# Nanobody side chains at the surface of a methionine sulfoxide reductase

The surface covered by the nanobody (VHH) consists mainly of a short helix, the strand that follows it and a nearby loop. It belongs to the target, peptide-methionine (R)-S-oxide reductase from Actinomycetota. All structures and binding effects described here come from computation, not experiment.

Target sequence: MNTTTSGVYRCRACNADLFRSDAKFDSHCGWPSFYQPSDRDNVILREDRGLGTIRTEVLCGTCGSHLGHVFDDAPQTPTGDRYCINSVSLMLDGQD

Starting binder: QVQLVESGGGLAQAGGSLRLSCAASGRTSSIYIDAWFRQPPGKEREFVAAGIRSSGNTYYADSVKGRFTISRDNAKNTVYLQMNSLKPEDTAVYYCAASTRRNTLLEKDMNYWGQGTQVTVSS

Here is the predicted structure of the unmutated complex.
Amino acid sequence: MNTTTSGVYRCRACNADLFRSDAKFDSHCGWPSFYQPSDRDNVILREDRGLGTIRTEVLCGTCGSHLGHVFDDAPQTPTGDRYCINSVSLMLDGQD
Amino acid sequence: QVQLVESGGGLAQAGGSLRLSCAASGRTSSIYIDAWFRQPPGKEREFVAAGIRSSGNTYYADSVKGRFTISRDNAKNTVYLQMNSLKPEDTAVYYCAASTRRNTLLEKDMNYWGQGTQVTVSS
């Protein structure tokens, strides 16, 4: 493989830079998973009190679009975090 | 240190309005996020509204969106929560909070808290 730059996952709604491919890992959950955003300021974390559960929702920091959820259940990663992100909310750079 | 003091709570009728104030003092230049939480009777404290100082972006819990408005007066170091179209389920102790972190609206990441002000909405 001869890629010299990391891929960038952007918000489909507003094109904001959200995640990098080098933070992507296989969590076996069926959704793209990242252990960190491109920059912590590029996302916003919010409590989500869905049907009987409390989760941490991840929003696009620029437009506020729902992206998915983050969990602290990935101790094998550098951050311990698993950003479980809906693939329909993301666009891989260069798809224009 | 930062100290937060809420005011403006009280009794309201359903359909009515209240405005809460949160006056901040101390080393407030480190604050990036101003927020309101509430604790209804017998329930856990929950997010209500927040504003990001750098962008001016605001965020609301779904249950209050369109009815409540967070705002800030920088000159007075005061954050407001305008509560309109009040419902009995808005009854709670309301807390202002502030975070020195830029990217979180989570309760656990708030560094400073007020003592709370009771809001009671009767039917």

Numbering is sequential along each chain and follows no antibody scheme. Every swap is in the binder, and each design is built on and compared with the baseline, the best sequence up to that point.

Initially, binder CDR3 meets the target's helix at Arg40 and Asp41 and runs along its strand from Ile44 to Glu47. CDR2 rests on target Leu59, while the framework reaches target Arg46 and Arg49.

## CDR3 at the helix and CDR2 at the loop

The first design carries Ser55Asn/Asn103Arg/Thr104Val/Glu107Asp. Binder Asn103 packs on target Arg40, hydrogen-bonds to its backbone and pairs backbone to backbone with target Leu45. Thr104 grazes that leucine, while Ser55 and Glu107 have no stable partner. The combination greatly impairs predicted binding and is discarded. No reliable pose emerges, and no single swap can be blamed.

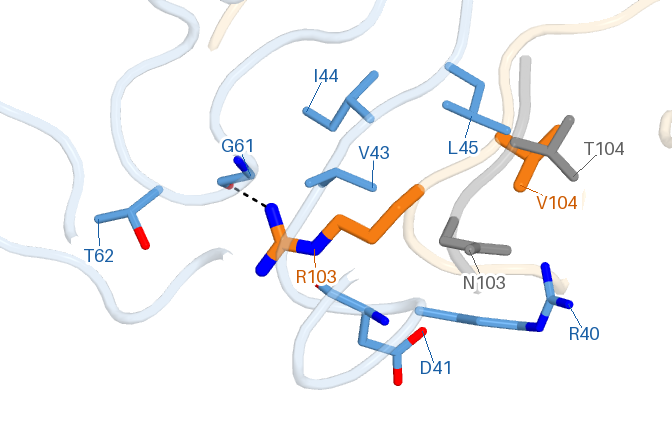
Asn103Arg and Thr104Val near target Arg40, Asp41 and Leu45, with old side chains gray, new ones orange and target residues blue. Each close-up shows one of several predicted models, with close polar atoms joined by dashes; the discussion ignores those that don't recur across predictions.

Next comes Ser55Asn/Asn57Leu/Tyr59His/Thr104Ser. Binder Ser55 is unengaged, Asn57 brushes target Gly61 and Thr62, Tyr59 lies on target Leu59, and Thr104 skims target Leu45. This sequence is predicted to bind more tightly and becomes the baseline. Asn55 hydrogen-bonds to the target's Gly61 backbone, Leu57 packs on target Thr62 and Cys63, and binder Ile52 gains contact with target Ile44. His59 and Ser104 keep their predecessors' contacts. A better grip on the loop is a plausible cause, though the swaps share the credit.

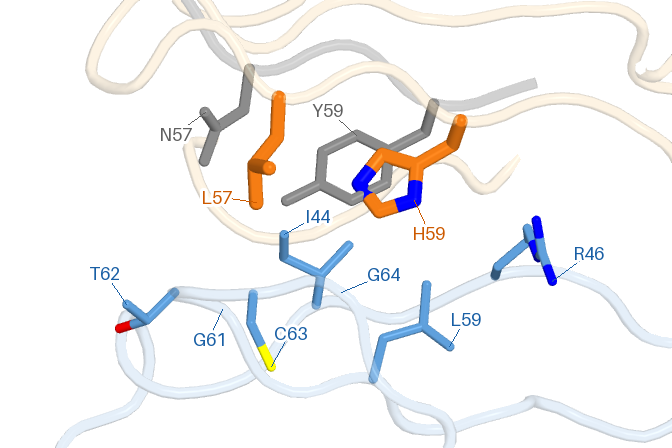
Tyr59His and Asn57Leu beside target Leu59, Gly61, Thr62 and Cys63.

Asn103Glu replaces the amide that sits against target Arg40 in the residue pairing with target Leu45. The swap amounts to a large loss in predicted binding and is dropped. The model finds no dependable pose, possibly because the new carboxylate would lie near the target's acidic Asp41.

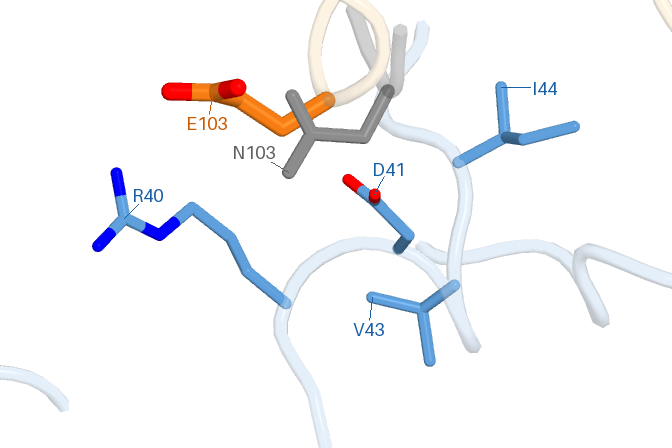
Asn103Glu, laid onto the earlier design's pose, with target Arg40, Asp41, Val43 and Ile44.

Asp34Met/Asn55Ser/Leu57Asn/Asn103Arg alters all three CDRs. Binder Asp34 has no lasting contact, Asn55 and Leu57 hold the target's loop, and Asn103 meets its helix and strand. The resulting binder is predicted to be far looser than the baseline and is set aside. No pose is well supported. Both the loop reversions and the arginine are suspects, but this design cannot separate them.

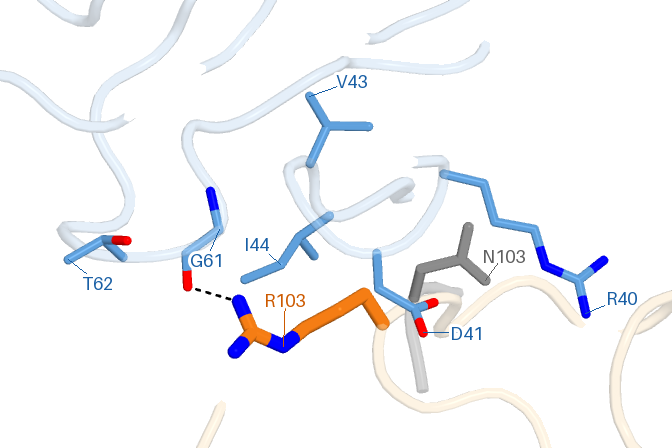
Asn103Arg near target Arg40, Asp41, Ile44 and Gly61.

## CDR2 and neighboring positions

Asn55Ile removes the amide that hydrogen-bonds to the backbone of target Gly61. It weakens modelled binding and is not kept. Ile55 only grazes target Gly61 and Thr62, and binder Leu57 loses its contact with Thr62. An exposed loop backbone probably favors a polar partner, which isoleucine cannot supply.

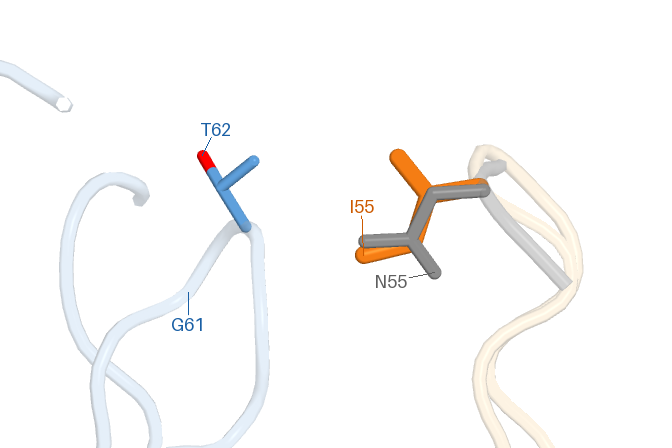
Asn55Ile next to target Gly61 and Thr62.

In Asp34Thr/Leu57Asn/His59Tyr/Ser104Leu, the outgoing Leu57 packs on target Thr62 and Cys63, and His59 on target Leu59. Ser104 lightly touches target Leu45, and Asp34 has no regular partner. The sequence is expected to bind much more loosely and is abandoned. Lost loop packing or added bulk at position 104 could contribute, but without a trustworthy pose the cause remains open.

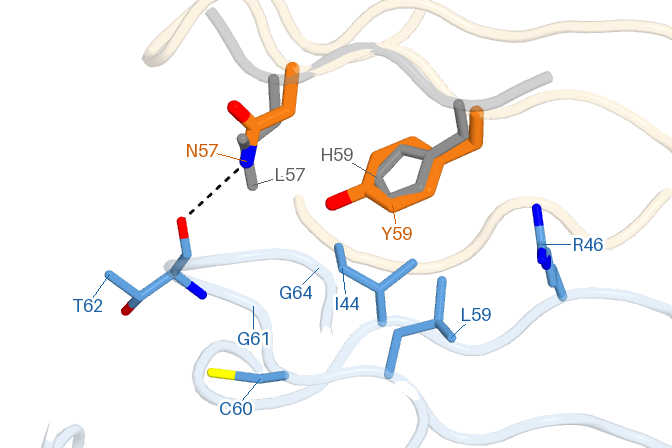
His59Tyr and Leu57Asn with target Arg46, Leu59, Gly61 and Thr62.

Arg53Trp changes a CDR2 residue that makes no persistent contact with the target. The swap is essentially neutral for predicted binding, and the baseline stands. Trp53 is equally unengaged. Binder Phe47, Leu57 and His59 lose packing on target Arg46, Thr62 and Leu59, respectively, which suggests that these contacts are individually modest.

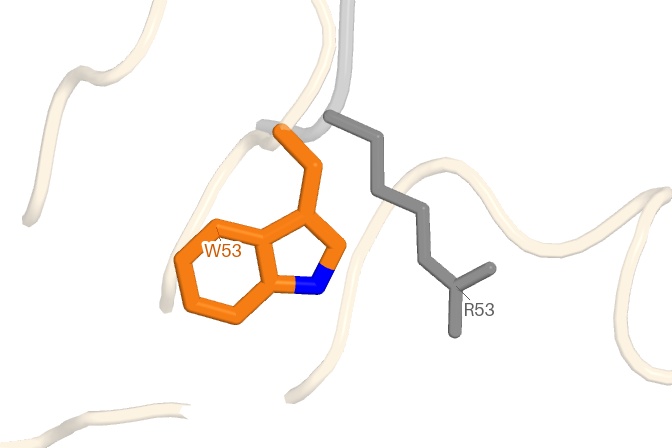
Arg53Trp, with no target residue close enough to draw.

Tyr32Lys concerns a CDR1 position that also lacks a steady partner. The resulting binder is computed to be tighter than the baseline and replaces it. Lys32 makes no stable contact itself, but binder Arg102 gains hydrogen bonds to the backbones of target Asp41 and Gly61, while His59 leaves target Leu59. The benefit appears indirect, perhaps through an adjustment of CDR3 or added positive charge in the region of Asp41.

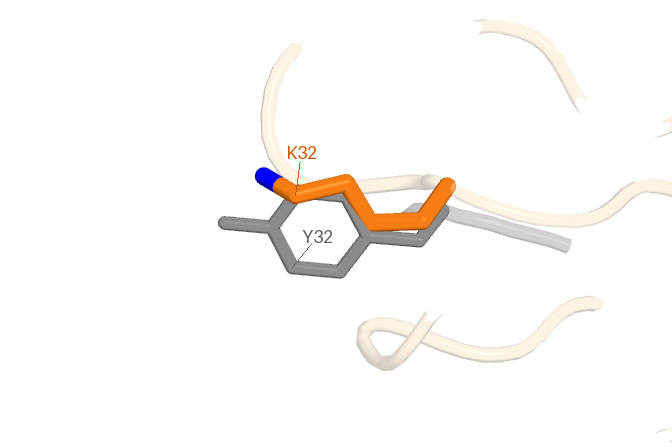
Tyr32Lys, with no target residue near enough to appear.

## Position 103 between helix and strand

Asn103Glu is now tested alongside Lys32, in a baseline where Asn103 packs on target Arg40 and pairs with the target's Leu45 backbone. It severely impairs predicted binding and is rejected. The pose shifts, and Glu103 lies close to target Asp41. Repulsion between the carboxylates would account for both glutamate designs.

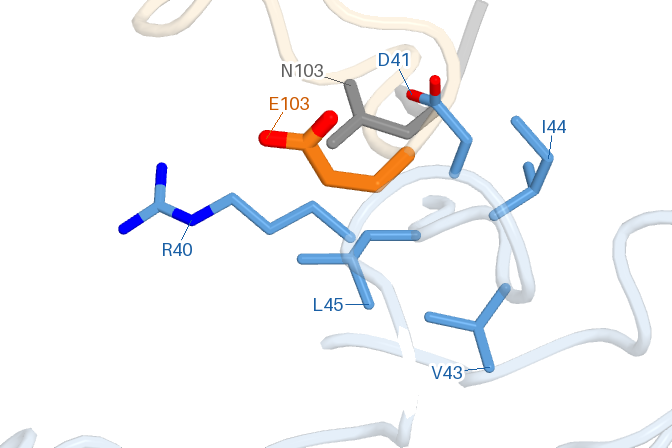
Asn103Glu among target Arg40, Asp41, Ile44 and Leu45.

Asn103Ile puts a hydrocarbon in place of the same asparagine against target Arg40. This sequence is predicted to bind more loosely and is not retained. Ile103 keeps the backbone pairing and packs on target Asp41 and Ile44. Binder Lys32 gains a salt bridge to Asp41, while Arg102 gives up packing and a backbone hydrogen bond there and settles on target Leu45. The bridge from binder Glu44 to target Arg49 disappears. These mixed changes do not clearly explain the result.

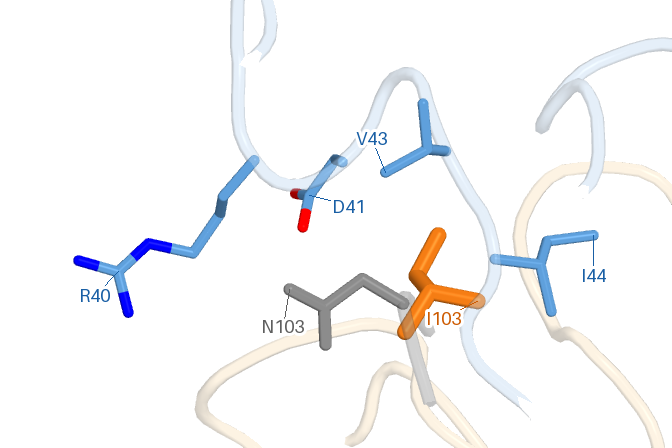
Asn103Ile with target Arg40, Asp41, Val43 and Ile44.

Asn103Leu again replaces the residue that touches target Arg40 and Leu45. It is a gain for predicted binding and enters the baseline. Leu103 packs on target Asp41 and Ile44 and preserves the backbone pairing. As with isoleucine, Lys32 bridges to Asp41, and the same Arg102 and Glu44 contacts are lost. In addition, binder His59 hydrogen-bonds to target Arg46. Since the isomers make such similar contacts, shape may be decisive: leucine branches farther from the backbone and may fit more comfortably.

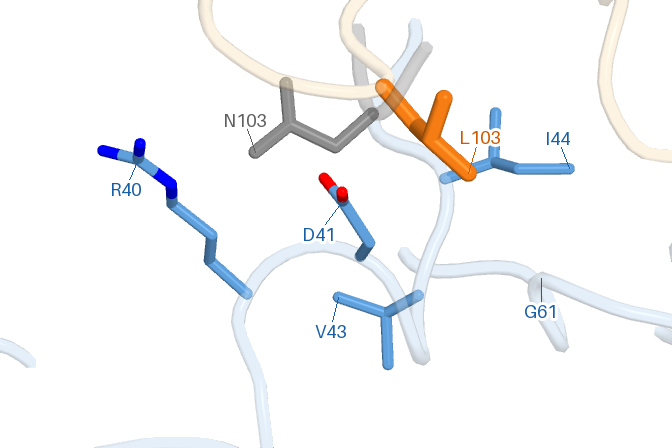
Asn103Leu with target Arg40, Asp41, Ile44 and Gly61.

## Contacts along the loop and strand

Asn55Met replaces an amide that now hydrogen-bonds to the backbones of target Gly61 and Thr62. The resulting binder is expected to be far looser, so the baseline is unchanged. Met55 packs on the same residues without bonding to them. As with Ile55, nonpolar contact seems a poor substitute.

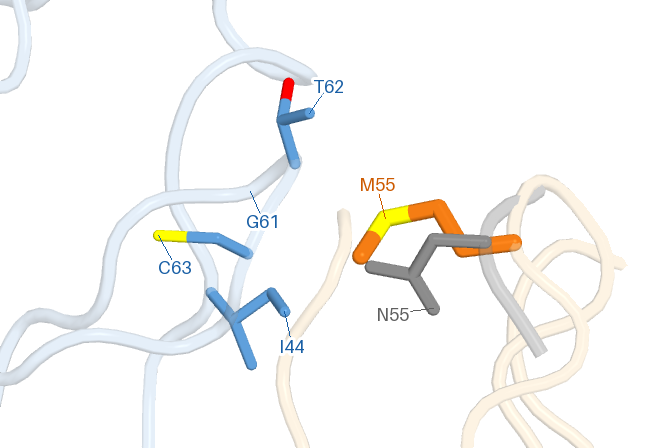
Asn55Met beside target Gly61, Thr62 and Cys63.

Leu103Arg exchanges the side chain packed on target Asp41 and Ile44. It sharply weakens modelled binding and is discarded. Arg103 retains that packing and the pairing with target Leu45, and even adds hydrogen bonds to the target's Asp41 and Gly61 backbones. The contacts therefore do not explain the loss. One possibility is the cost of confining a long, charged side chain and stripping away its water.

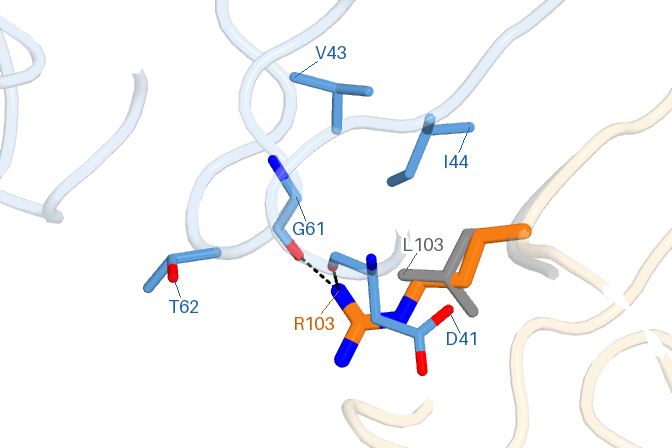
Leu103Arg near target Asp41, Ile44 and Gly61.

Ser104Gly removes a side chain from a position in only marginal contact with target Leu45. The sequence is predicted to bind much more loosely and is dropped. No convincing pose is found. Position 104 lies between binder Leu103 and Leu105, which both pair with the target's strand, so glycine may make this segment too flexible.

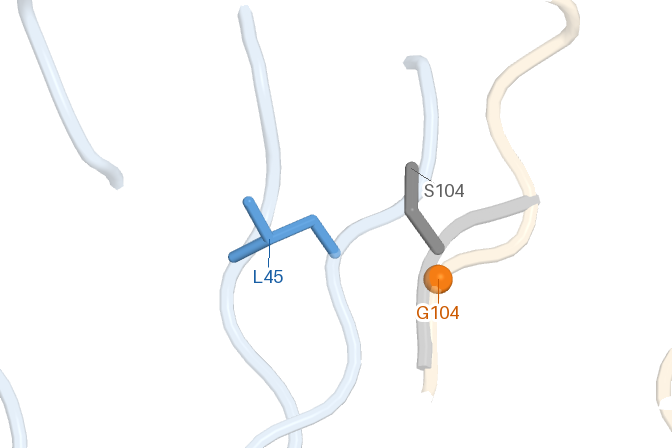
Ser104Gly next to target Leu45.

Asn55Gln lengthens the amide bonded to target Gly61 and Thr62 by one methylene. It represents a large loss in computed binding and is not adopted. Gln55 bonds only to the Gly61 backbone. Binder Leu57 leaves target Cys63, and Lys32 loses its bridge to target Asp41, where Arg102 now packs. Binder Arg101 presses against the like-charged target Arg40. The extra length apparently unsettles the wider interface.

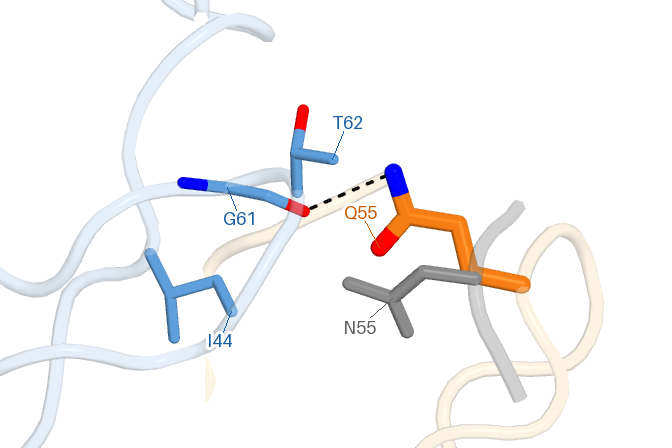
Asn55Gln with target Ile44, Gly61 and Thr62.

Asn55His/Leu103Arg/Leu105Ala/Leu106Met alters the loop-binding asparagine and the CDR3 leucines. Leu103 covers target Asp41 and Ile44, Leu105 covers target Arg46, and Leu106 covers target Arg46 and Glu47. The resulting binder is predicted to be far looser than the baseline and is rejected. Backbone pairing with target Leu45 survives, His55 and Arg103 bond to target Gly61, and Met106 additionally reaches target Thr56. However, Ala105 no longer packs on Arg46, and binder Leu57 loses target Cys63. Leu103Arg is strongly unfavorable alone, so the other swaps cannot be judged.

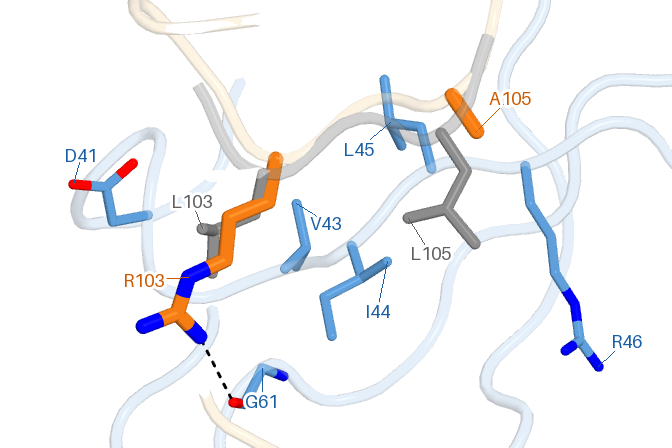
Leu103Arg and Leu105Ala along target Asp41, Ile44, Leu45 and Arg46.

## Around target Arg40 and Ile44

Arg102Tyr replaces a side chain that packs on target Arg40 and Leu45. It impairs predicted binding and is left out. Tyr102 keeps only the Arg40 contact, suggesting that a rigid ring spans the helix and strand less well than a flexible arginine.

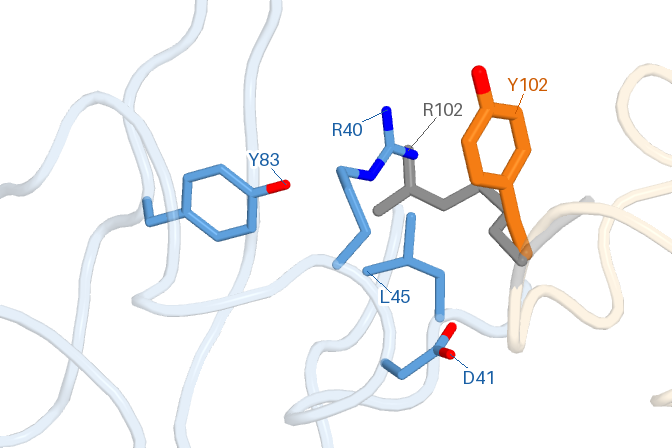
Arg102Tyr with target Arg40, Asp41, Leu45 and Tyr83.

Ile52Val shortens the CDR2 residue resting on target Ile44. The sequence is expected to bind about as tightly as the baseline, which is retained. Val52 makes only a light contact, while binder Arg102 gains a hydrogen bond to target Tyr83. The lost packing is either minor or compensated.

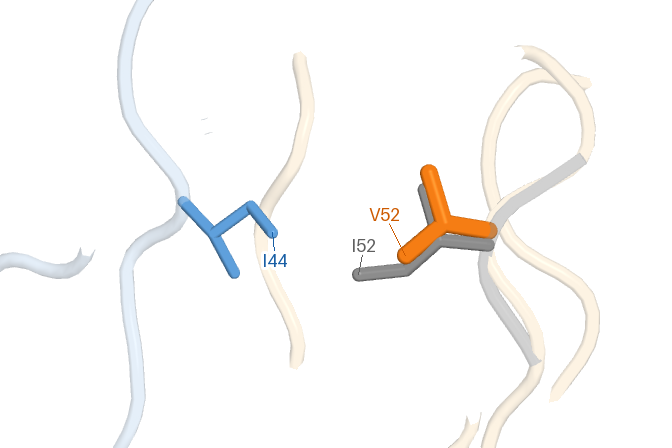
Ile52Val beside target Ile44.

Arg101Tyr changes a residue that hydrogen-bonds to target Arg40 through its own backbone. The swap is a large loss for predicted binding and is discarded. No credible pose results. Tyrosine could in principle make the same backbone bond, so the contacts leave this unexplained, although the arginine may help shape CDR3.

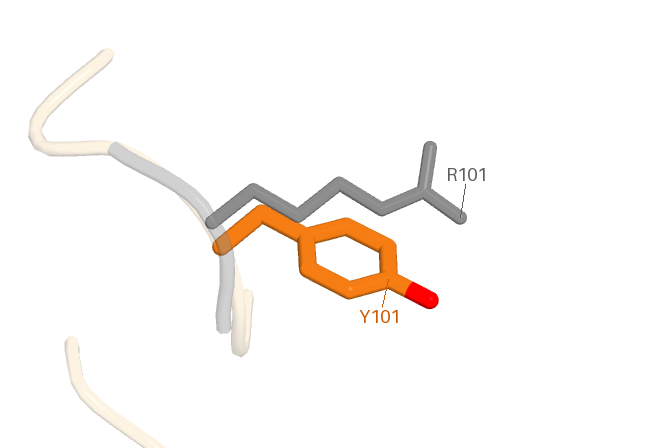
Arg101Tyr, with no target residue within drawing range.

## The assembled interface

The best design overall is the baseline established by Asn103Leu, which differs from the start by Tyr32Lys/Ser55Asn/Asn57Leu/Tyr59His/Asn103Leu/Thr104Ser. It is predicted to bind far better than the starting nanobody, with a confidently modelled interface.

Final binder: QVQLVESGGGLAQAGGSLRLSCAASGRTSSIKIDAWFRQPPGKEREFVAAGIRSNGLTHYADSVKGRFTISRDNAKNTVYLQMNSLKPEDTAVYYCAASTRRLSLLEKDMNYWGQGTQVTVSS

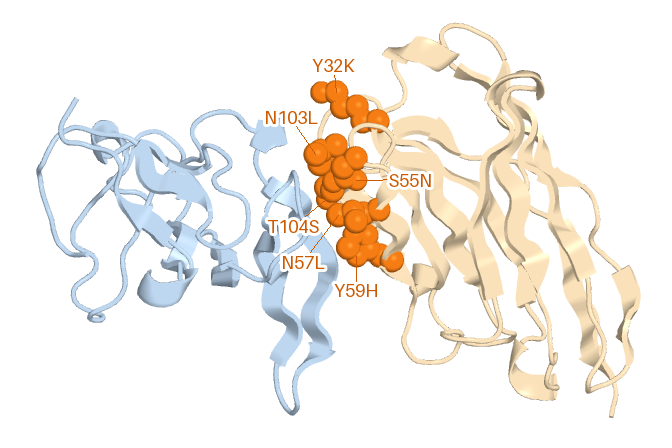
The final complex, with the target pale blue, the binder pale orange and side chains that differ from the start as orange spheres.

The predictions favor a CDR3 whose positions 103 and 105 pair with the backbone of target Leu45. Leucine at 103 covers target Asp41 and Ile44 and outperforms asparagine, isoleucine and arginine, while glutamate fares badly. Binder Leu105 and Leu106 cover target Arg46, though neither is tested alone. At the target's helix, the models prefer arginine to tyrosine at 101 and 102, and lysine at 32, which ultimately bridges to Asp41.

At the target's loop, the favored partner is a short amide, Asn55, bonded to the Gly61 and Thr62 backbones. Binder Leu57 on target Cys63 and His59 at target Arg46 accompany it, without individual proof of their value, and positions 52 and 53 tolerate the swaps tried. The predictions argue against nonpolar or longer side chains at 55, either charge at 103, and glycine in place of serine at 104.